Student: How does a binder cover a patch of methionines, valines and phenylalanines while also suiting the acidic side chains around it? That is the problem posed by this site on the PTS system glucose-specific EIICBA component from Lactobacillales.

Target: MGMFDFLKKDNKKENNAAAKLFAPANGTVVAIEEVADPVFSQKMMGDGFAVIPTDGKIYSPVTGKIVSVFPTKHAIGIELPNGVEVLLHMGLDTVELNGGPFTNSVVEGDQVTPETLVSTVDLVALEAAGKDSAMVVVFTNMDKVADFTLSGKGQASASAEIGTLTAKA

Starting minibinder: MKWYKIPKKYKDLEEVKEYIKKRDEHALKIFEELVKNGFARINKDGTLEFGLDAILFFLEKFGLVPKNFKVIKVK

Co-folded model of the target and the binder:
Amino acid sequence: MGMFDFLKKDNKKENNAAAKLFAPANGTVVAIEEVADPVFSQKMMGDGFAVIPTDGKIYSPVTGKIVSVFPTKHAIGIELPNGVEVLLHMGLDTVELNGGPFTNSVVEGDQVTPETLVSTVDLVALEAAGKDSAMVVVFTNMDKVADFTLSGKGQASASAEIGTLTAKA
Amino acid sequence: MKWYKIPKKYKDLEEVKEYIKKRDEHALKIFEELVKNGFARINKDGTLEFGLDAILFFLEKFGLVPKNFKVIKVK
Repeated sequence: MGMFDFLKKDNKKENNAAAKLFAPANGTVVAIEEVADPVFSQKMMGDGFAVIPTDGKIYSPVTGKIVSVFPTKHAIGIELPNGVEVLLHMGLDTVELNGGPFTNSVVEGDQVTPETLVSTVDLVALEAAGKDSAMVVVFTNMDKVADFTLSGKGQASASAEIGTLTAKA
Repeated sequence: MKWYKIPKKYKDLEEVKEYIKKRDEHALKIFEELVKNGFARINKDGTLEFGLDAILFFLEKFGLVPKNFKVIKVK
């Protein structure tokens, strides 16, 4: 009885460490270094990636729990089961729009999957305001991240697997 | 660079840092790097100005802003 308990814990830790990463939108997956904002592209907020969207339906890039929805509606914080925290930042310099283009469909505490719609973004409104539409995904607590791999760049469908992340024990 | 502010006043930058530190010491390191690189500052009148949307993440996450605030663009 007791000898198998430590084996269960070891398997649980190993399974809990890994997570898949998904495209939050239909569009073009790019490396974080290609984002036209030096704080994101220089990884000051953490490592990550972005999608240049072709439409405004935005899904969760991970399975996890919504831990913040910004009052300005342009960003959503998500915590993975492995303890990694993700910021989904919708567009660049979009805080000044004070939520105008964003209709968020989640609240703090919601459980989400890659198939969960988290926001509908008016891409026409972003373009009219002169804003870059990149949907940026960054890991905001990198000291908990052991490994991040973006498995491919280029065209992707929303909710398609595009990478992996492993948390530190 | 574009600057934004929230119509809220703080005693000083150390007050902001202390709120972050009490909740997440790793996030404090990120915020300090943003300040060091010139993306956040506090004016003589106590208002925090920031050059990046991401700084709002720290203010909101750590309870430093009212729920229905508006962001004001600074000249």

Tutor: It has to combine nonpolar packing with compatible polar groups. All structures and binding effects here are computed, not measured. Each design mutates the binder and is compared with the reference, the best design so far.

Student: Binder Phe57, in helix 3, rests on target Phe70 and Leu87. Is Phe57Asn bad news for binding?

Tutor: Yes, predicted binding suffers, and no reliable pose emerges. A small polar amide probably cannot replace a ring on that greasy surface.

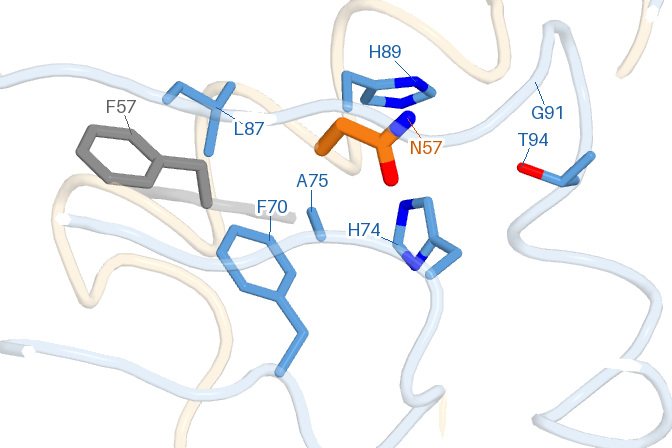
Phe57Asn overlaid on the reference pose, with the old side chain gray, the new one orange and target residues, including Phe70 and Leu87, blue. Dashes in these pictures mark polar contacts in a single prediction; the text goes by what most predictions agree on, which may be fewer bonds.

Student: Binder Phe39, in a loop, touches target Val39 and Met44. Does Phe39Leu improve binding, or is it a liability?

Tutor: It's a predicted liability, leaving the binder's placement uncertain. Leucine is still hydrophobic, so the ring's size or shape may matter.

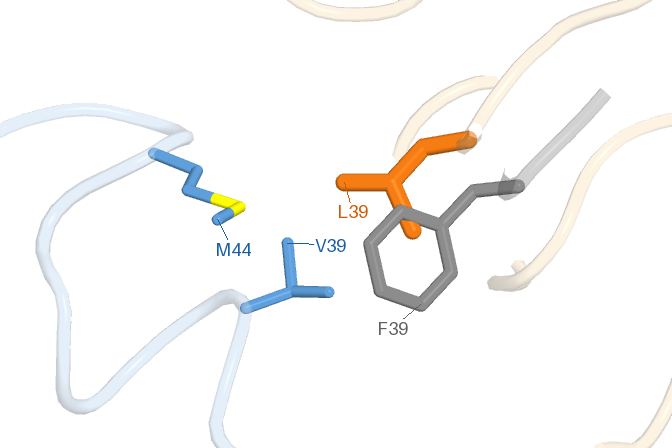
Phe39Leu beside target Val39 and Met44.

Student: Binder Leu34, in helix 2, leans on target Met44. Leu34Ile: good idea or bad idea?

Tutor: Bad idea; modelled binding drops, with no trustworthy pose. Isoleucine branches nearer the backbone, which may disturb the helix or its packing.

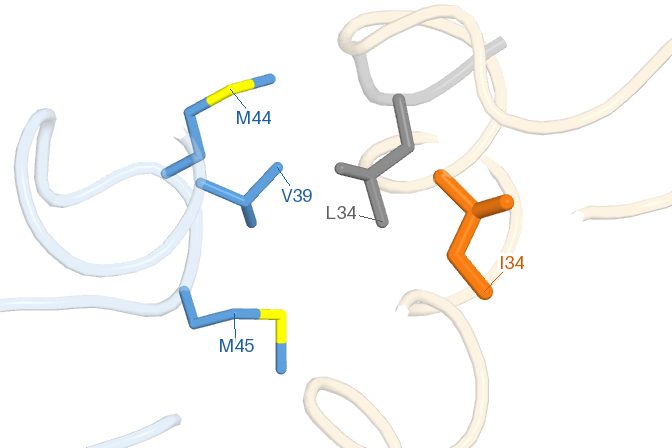
Leu34Ile overlaid on the reference pose, near target Val39, Met44 and Met45.

Student: In the same helix, Ile30 grazes target Met44, Met45 and Thr140. Up, down, or flat after Ile30Val?

Tutor: Flat, by prediction. Valine grazes only Met44, while binder His26 gains a hydrogen bond to the target's Thr140 backbone. The missing methyl group seems unimportant, and the start remains the reference.

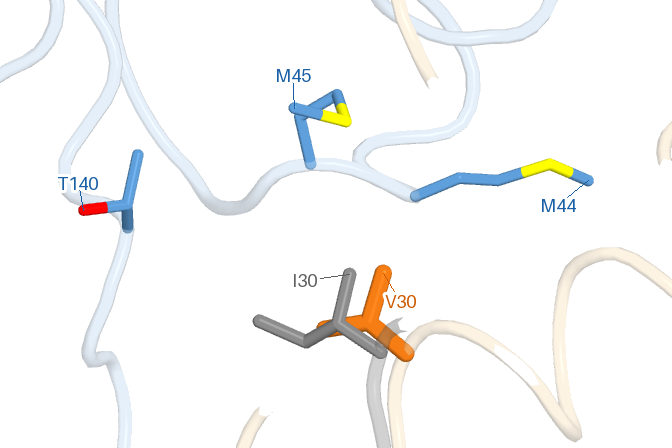
Ile30Val near target Met44, Met45 and Thr140.

Student: Binder Glu60, in helix 3, sits near the like charge of target Glu108. Does the Glu60Arg design hold on more tightly?

Tutor: Seemingly not; its predicted grip loosens. Reversing the charge looks attractive, but there is no dependable pose, so contacts cannot explain the loss.

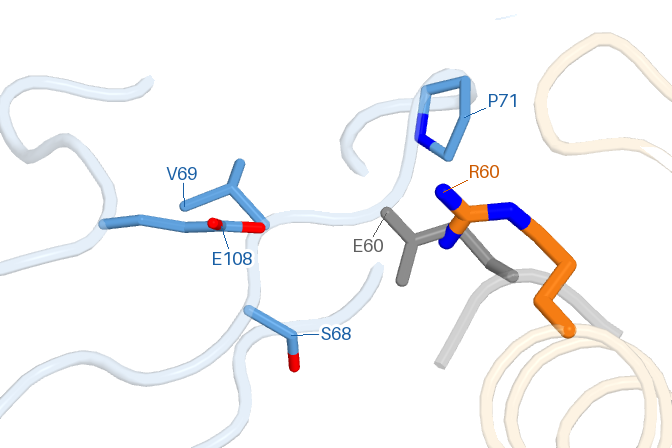
Glu60Arg near target Pro71 and Glu108.

Student: Back to binder Phe39, on target Val39 and Met44. Would Phe39Arg count as affinity-maturing?

Tutor: No, it erodes computed affinity, and the docking becomes uncertain. A charged group probably suits this nonpolar patch poorly, and like leucine, arginine lacks the ring.

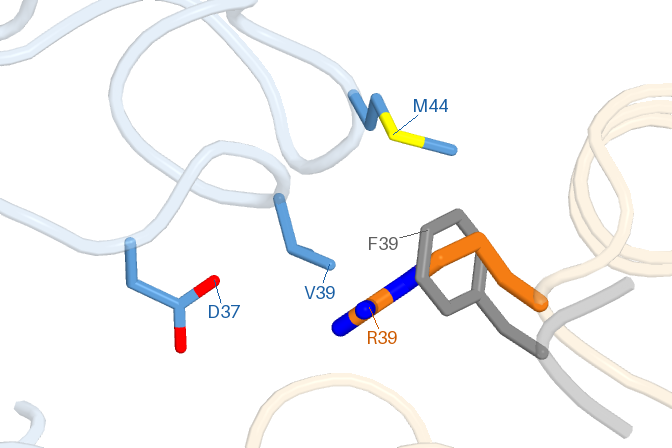
Phe39Arg near target Asp37, Val39 and Met44.

Student: Binder Lys2, in strand 1, lies near another positive charge, target Lys131. Is Lys2Asn bad news?

Tutor: No, it's neutral news in the prediction. Asparagine removes that pairing and hydrogen-bonds to target Asp93, perhaps too exposed a bond to pay off. It is not kept.

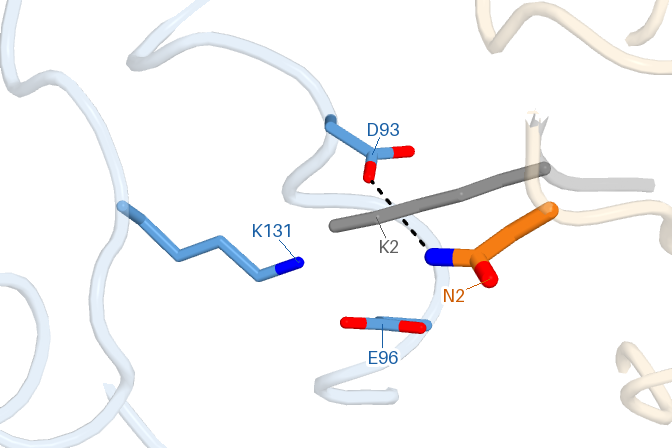
Lys2Asn near target Asp93, Glu96 and Lys131.

Student: Binder Glu60 still sits near target Glu108. Does Glu60Ile improve binding, or is it a liability?

Tutor: Neither; it's predicted to be neutral. Isoleucine packs against target Phe70 and Pro71. Among other shifts, binder Lys29 gains a salt bridge to target Asp143, while binder Val71 loses its backbone hydrogen bond to target Asn98. These may offset each other. Since arginine doesn't help either, the original repulsion probably costs little.

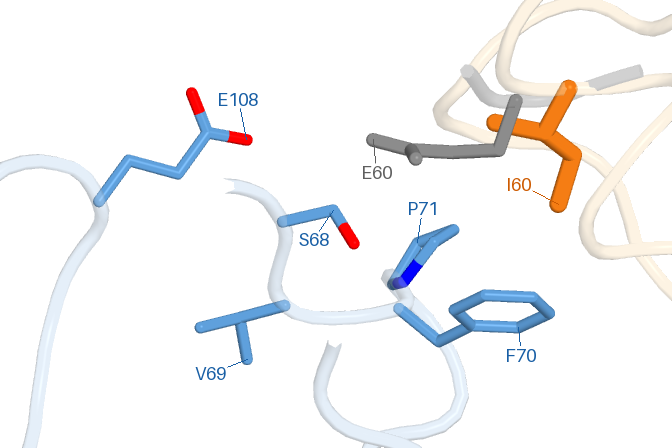
Glu60Ile near target Phe70, Pro71 and Glu108.

Student: Binder Lys67, in a loop, just brushes target Pro71. Lys67Asn: good idea or bad?

Tutor: Neither, really. Modelled binding holds steady, and the reference stays. Asparagine makes no lasting target contact, and lysine probably has little to lose here.

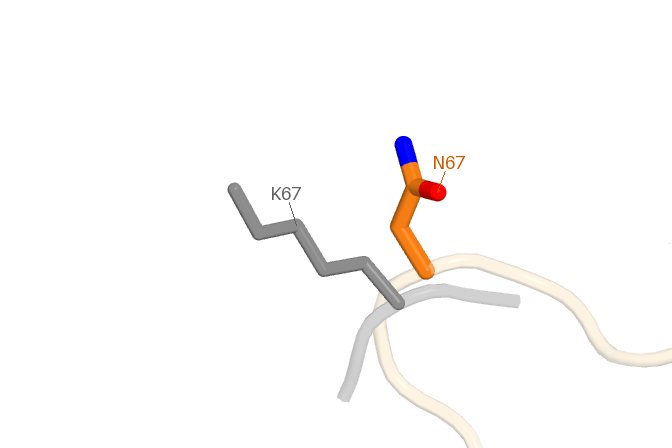
Lys67Asn with the old binder overlaid on the new pose and no target residue near enough to draw.

Student: Binder Lys70, also in a loop, skims target Asn98. Up, down, or flat after Lys70Leu?

Tutor: Down, by prediction, with no convincing pose. So faint an original contact doesn't explain the loss.

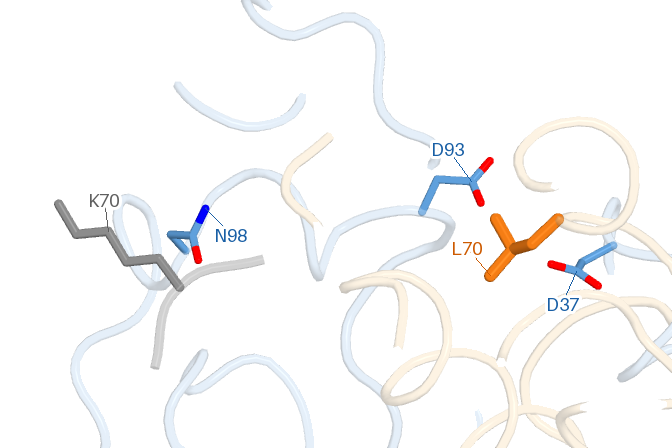
Lys70Leu overlaid on the reference pose, with target Asp37, Asp93 and Asn98.

Student: Binder Asp53, in helix 3, hydrogen-bonds to target His89 and the backbone of Thr94 and Val95. It also touches target His74 and lies near acidic Asp93. Does Asp53Val hold on more tightly?

Tutor: Seemingly not; its computed grip loosens and its placement is unclear. Valine's side chain cannot accept those hydrogen bonds, which likely outweigh any repulsion from Asp93.

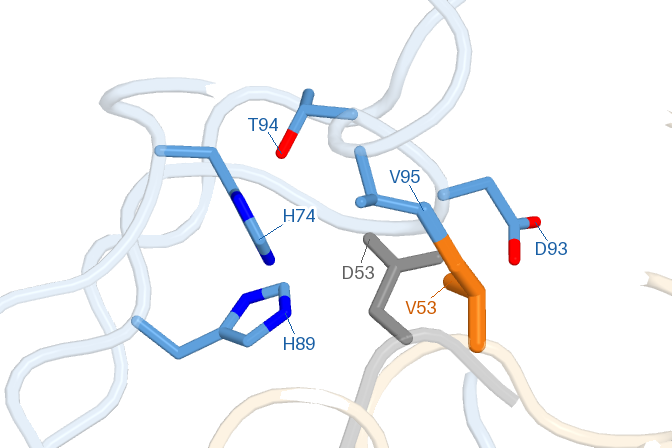
Asp53Val among target His74, His89, Asp93, Thr94 and Val95.

Student: Next door, binder loop residue Leu52 rests on target Val39. Would Leu52Ser count as affinity-maturing?

Tutor: Yes, predicted affinity rises by a large margin, and this becomes the reference. Serine still touches Val39 and adds a hydrogen bond to target Asp37. Binder Tyr4 also gains a hydrogen bond to target Asp93, and binder Phe39 reaches target Pro38, though binder Ala54 leaves target Met45. A small hydroxyl probably suits this acidic edge better than leucine and may let the binder settle differently.

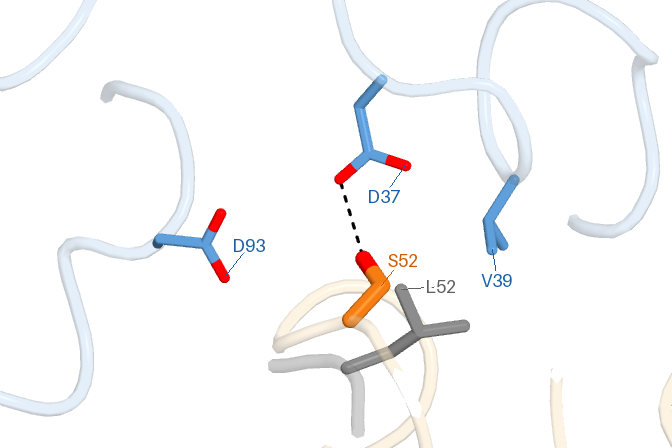
Leu52Ser near target Asp37, Val39 and Asp93.

Student: In this reference, binder Asp53 bonds to target His89 and the backbone of Asp93, Thr94 and Val95, close to the charges of Asp37 and Asp93. Is Asp53Phe bad news?

Tutor: Yes, predicted binding suffers badly, and no credible pose remains. As with valine, the side chain cannot make those hydrogen bonds, and the ring may also crowd the site.

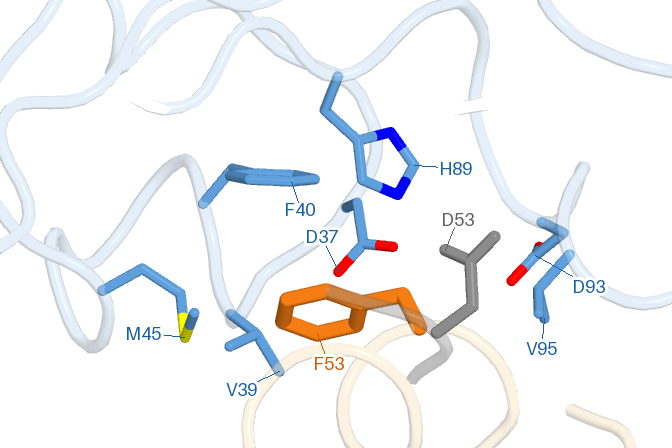
Asp53Phe among target Asp37, Phe40, His89, Asp93 and Val95.

Student: Binder Lys2 now touches target Asp93 and forms a salt bridge with Glu96, still near Lys131. Does Lys2Thr improve binding, or is it a liability?

Tutor: It improves modelled binding and joins Leu52Ser in the reference. Threonine keeps the Asp93 contact and loses both charge interactions. Asparagine also removes the charge, without benefit, so threonine's preference for strands may matter, or the Ser52 background may make the difference.

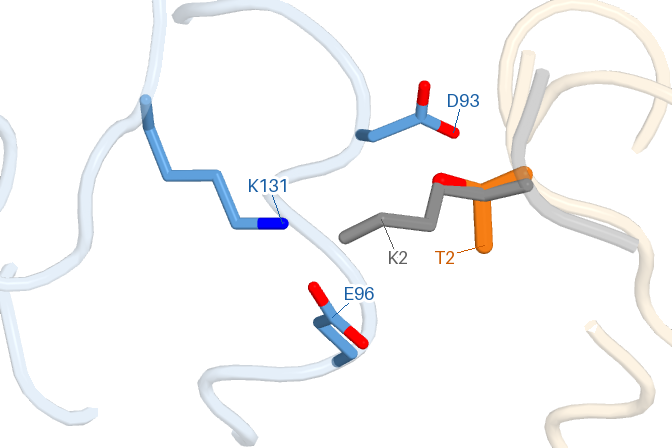
Lys2Thr near target Asp93, Glu96 and Lys131.

Student: Binder Ala54, in helix 3, now nestles against target Val39 and Phe40. Ala54Ile: good idea or bad?

Tutor: Bad idea; expected binding drops. Isoleucine keeps both contacts and also reaches target Met45, Leu87 and His89. Touching more need not mean fitting better, and its bulk may strain a snug spot.

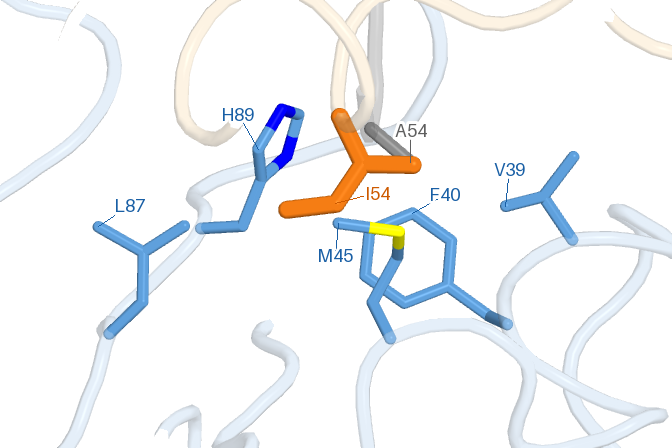
Ala54Ile among target Val39, Phe40, Met45, Leu87 and His89.

Student: Binder Phe57 now lies against target Phe70, Leu87 and Thr140. Up, down, or flat after Phe57Tyr?

Tutor: Down, by prediction. Tyrosine keeps Phe70 and Leu87, loses Thr140, and meets target Ser68 and Gly77. Its hydroxyl may be costly to bury without a partner. Together with asparagine, this suggests a spot that dislikes polar groups.

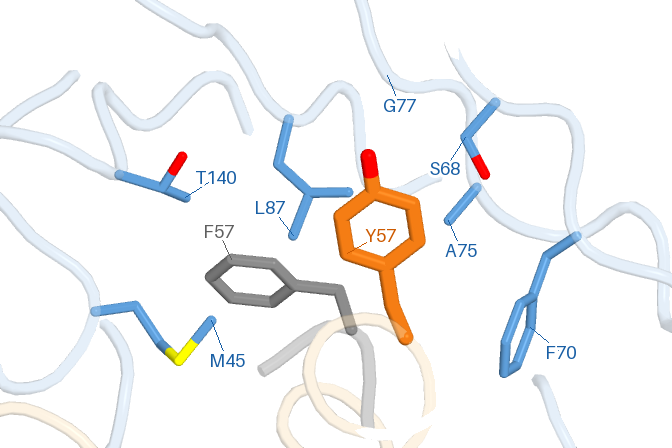
Phe57Tyr among target Ser68, Phe70, Gly77, Leu87 and Thr140.

Student: Which design comes out best overall?

Tutor: Lys2Thr/Leu52Ser, which is predicted to bind far better than the start and has a confidently modelled interface.

Its sequence: MTWYKIPKKYKDLEEVKEYIKKRDEHALKIFEELVKNGFARINKDGTLEFGSDAILFFLEKFGLVPKNFKVIKVK

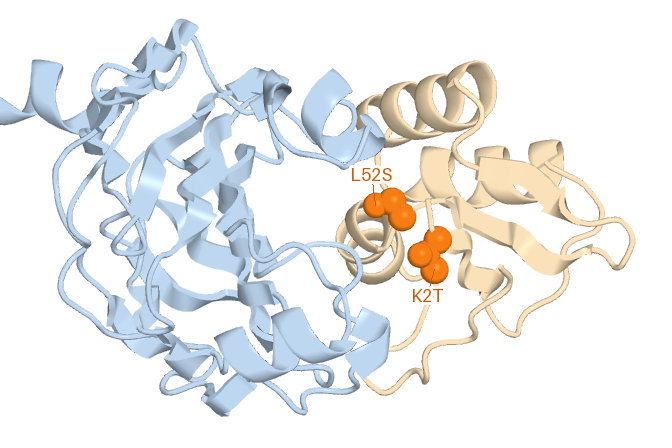
The final complex, with the target pale blue, the binder pale orange and the Lys2Thr/Leu52Ser side chains as orange spheres.

Student: So what does this target want from a binder?

Tutor: The predictions favor a polar anchor beside closely fitted hydrophobic packing. Binder Asp53 supplies the anchor, bonding to target His89 and the backbone from Asp93 to Val95. For packing, they favor phenylalanine at binder position 57 against target Phe70 and Leu87, phenylalanine at 39 against target Val39 and Met44, leucine at 34 against the target's methionines, and a small alanine at 54.

At the acidic rim, they favor small, uncharged polar residues: above all binder Ser52, bonding to target Asp37, and alongside it Thr2, against target Asp93. They disfavor a hydrophobic replacement for the anchor, extra bulk at 54, polarity at 57, loss of the ring at 39 and isoleucine at 34. Arginine at 60 and leucine at 70 are also best avoided, for reasons the contacts leave open.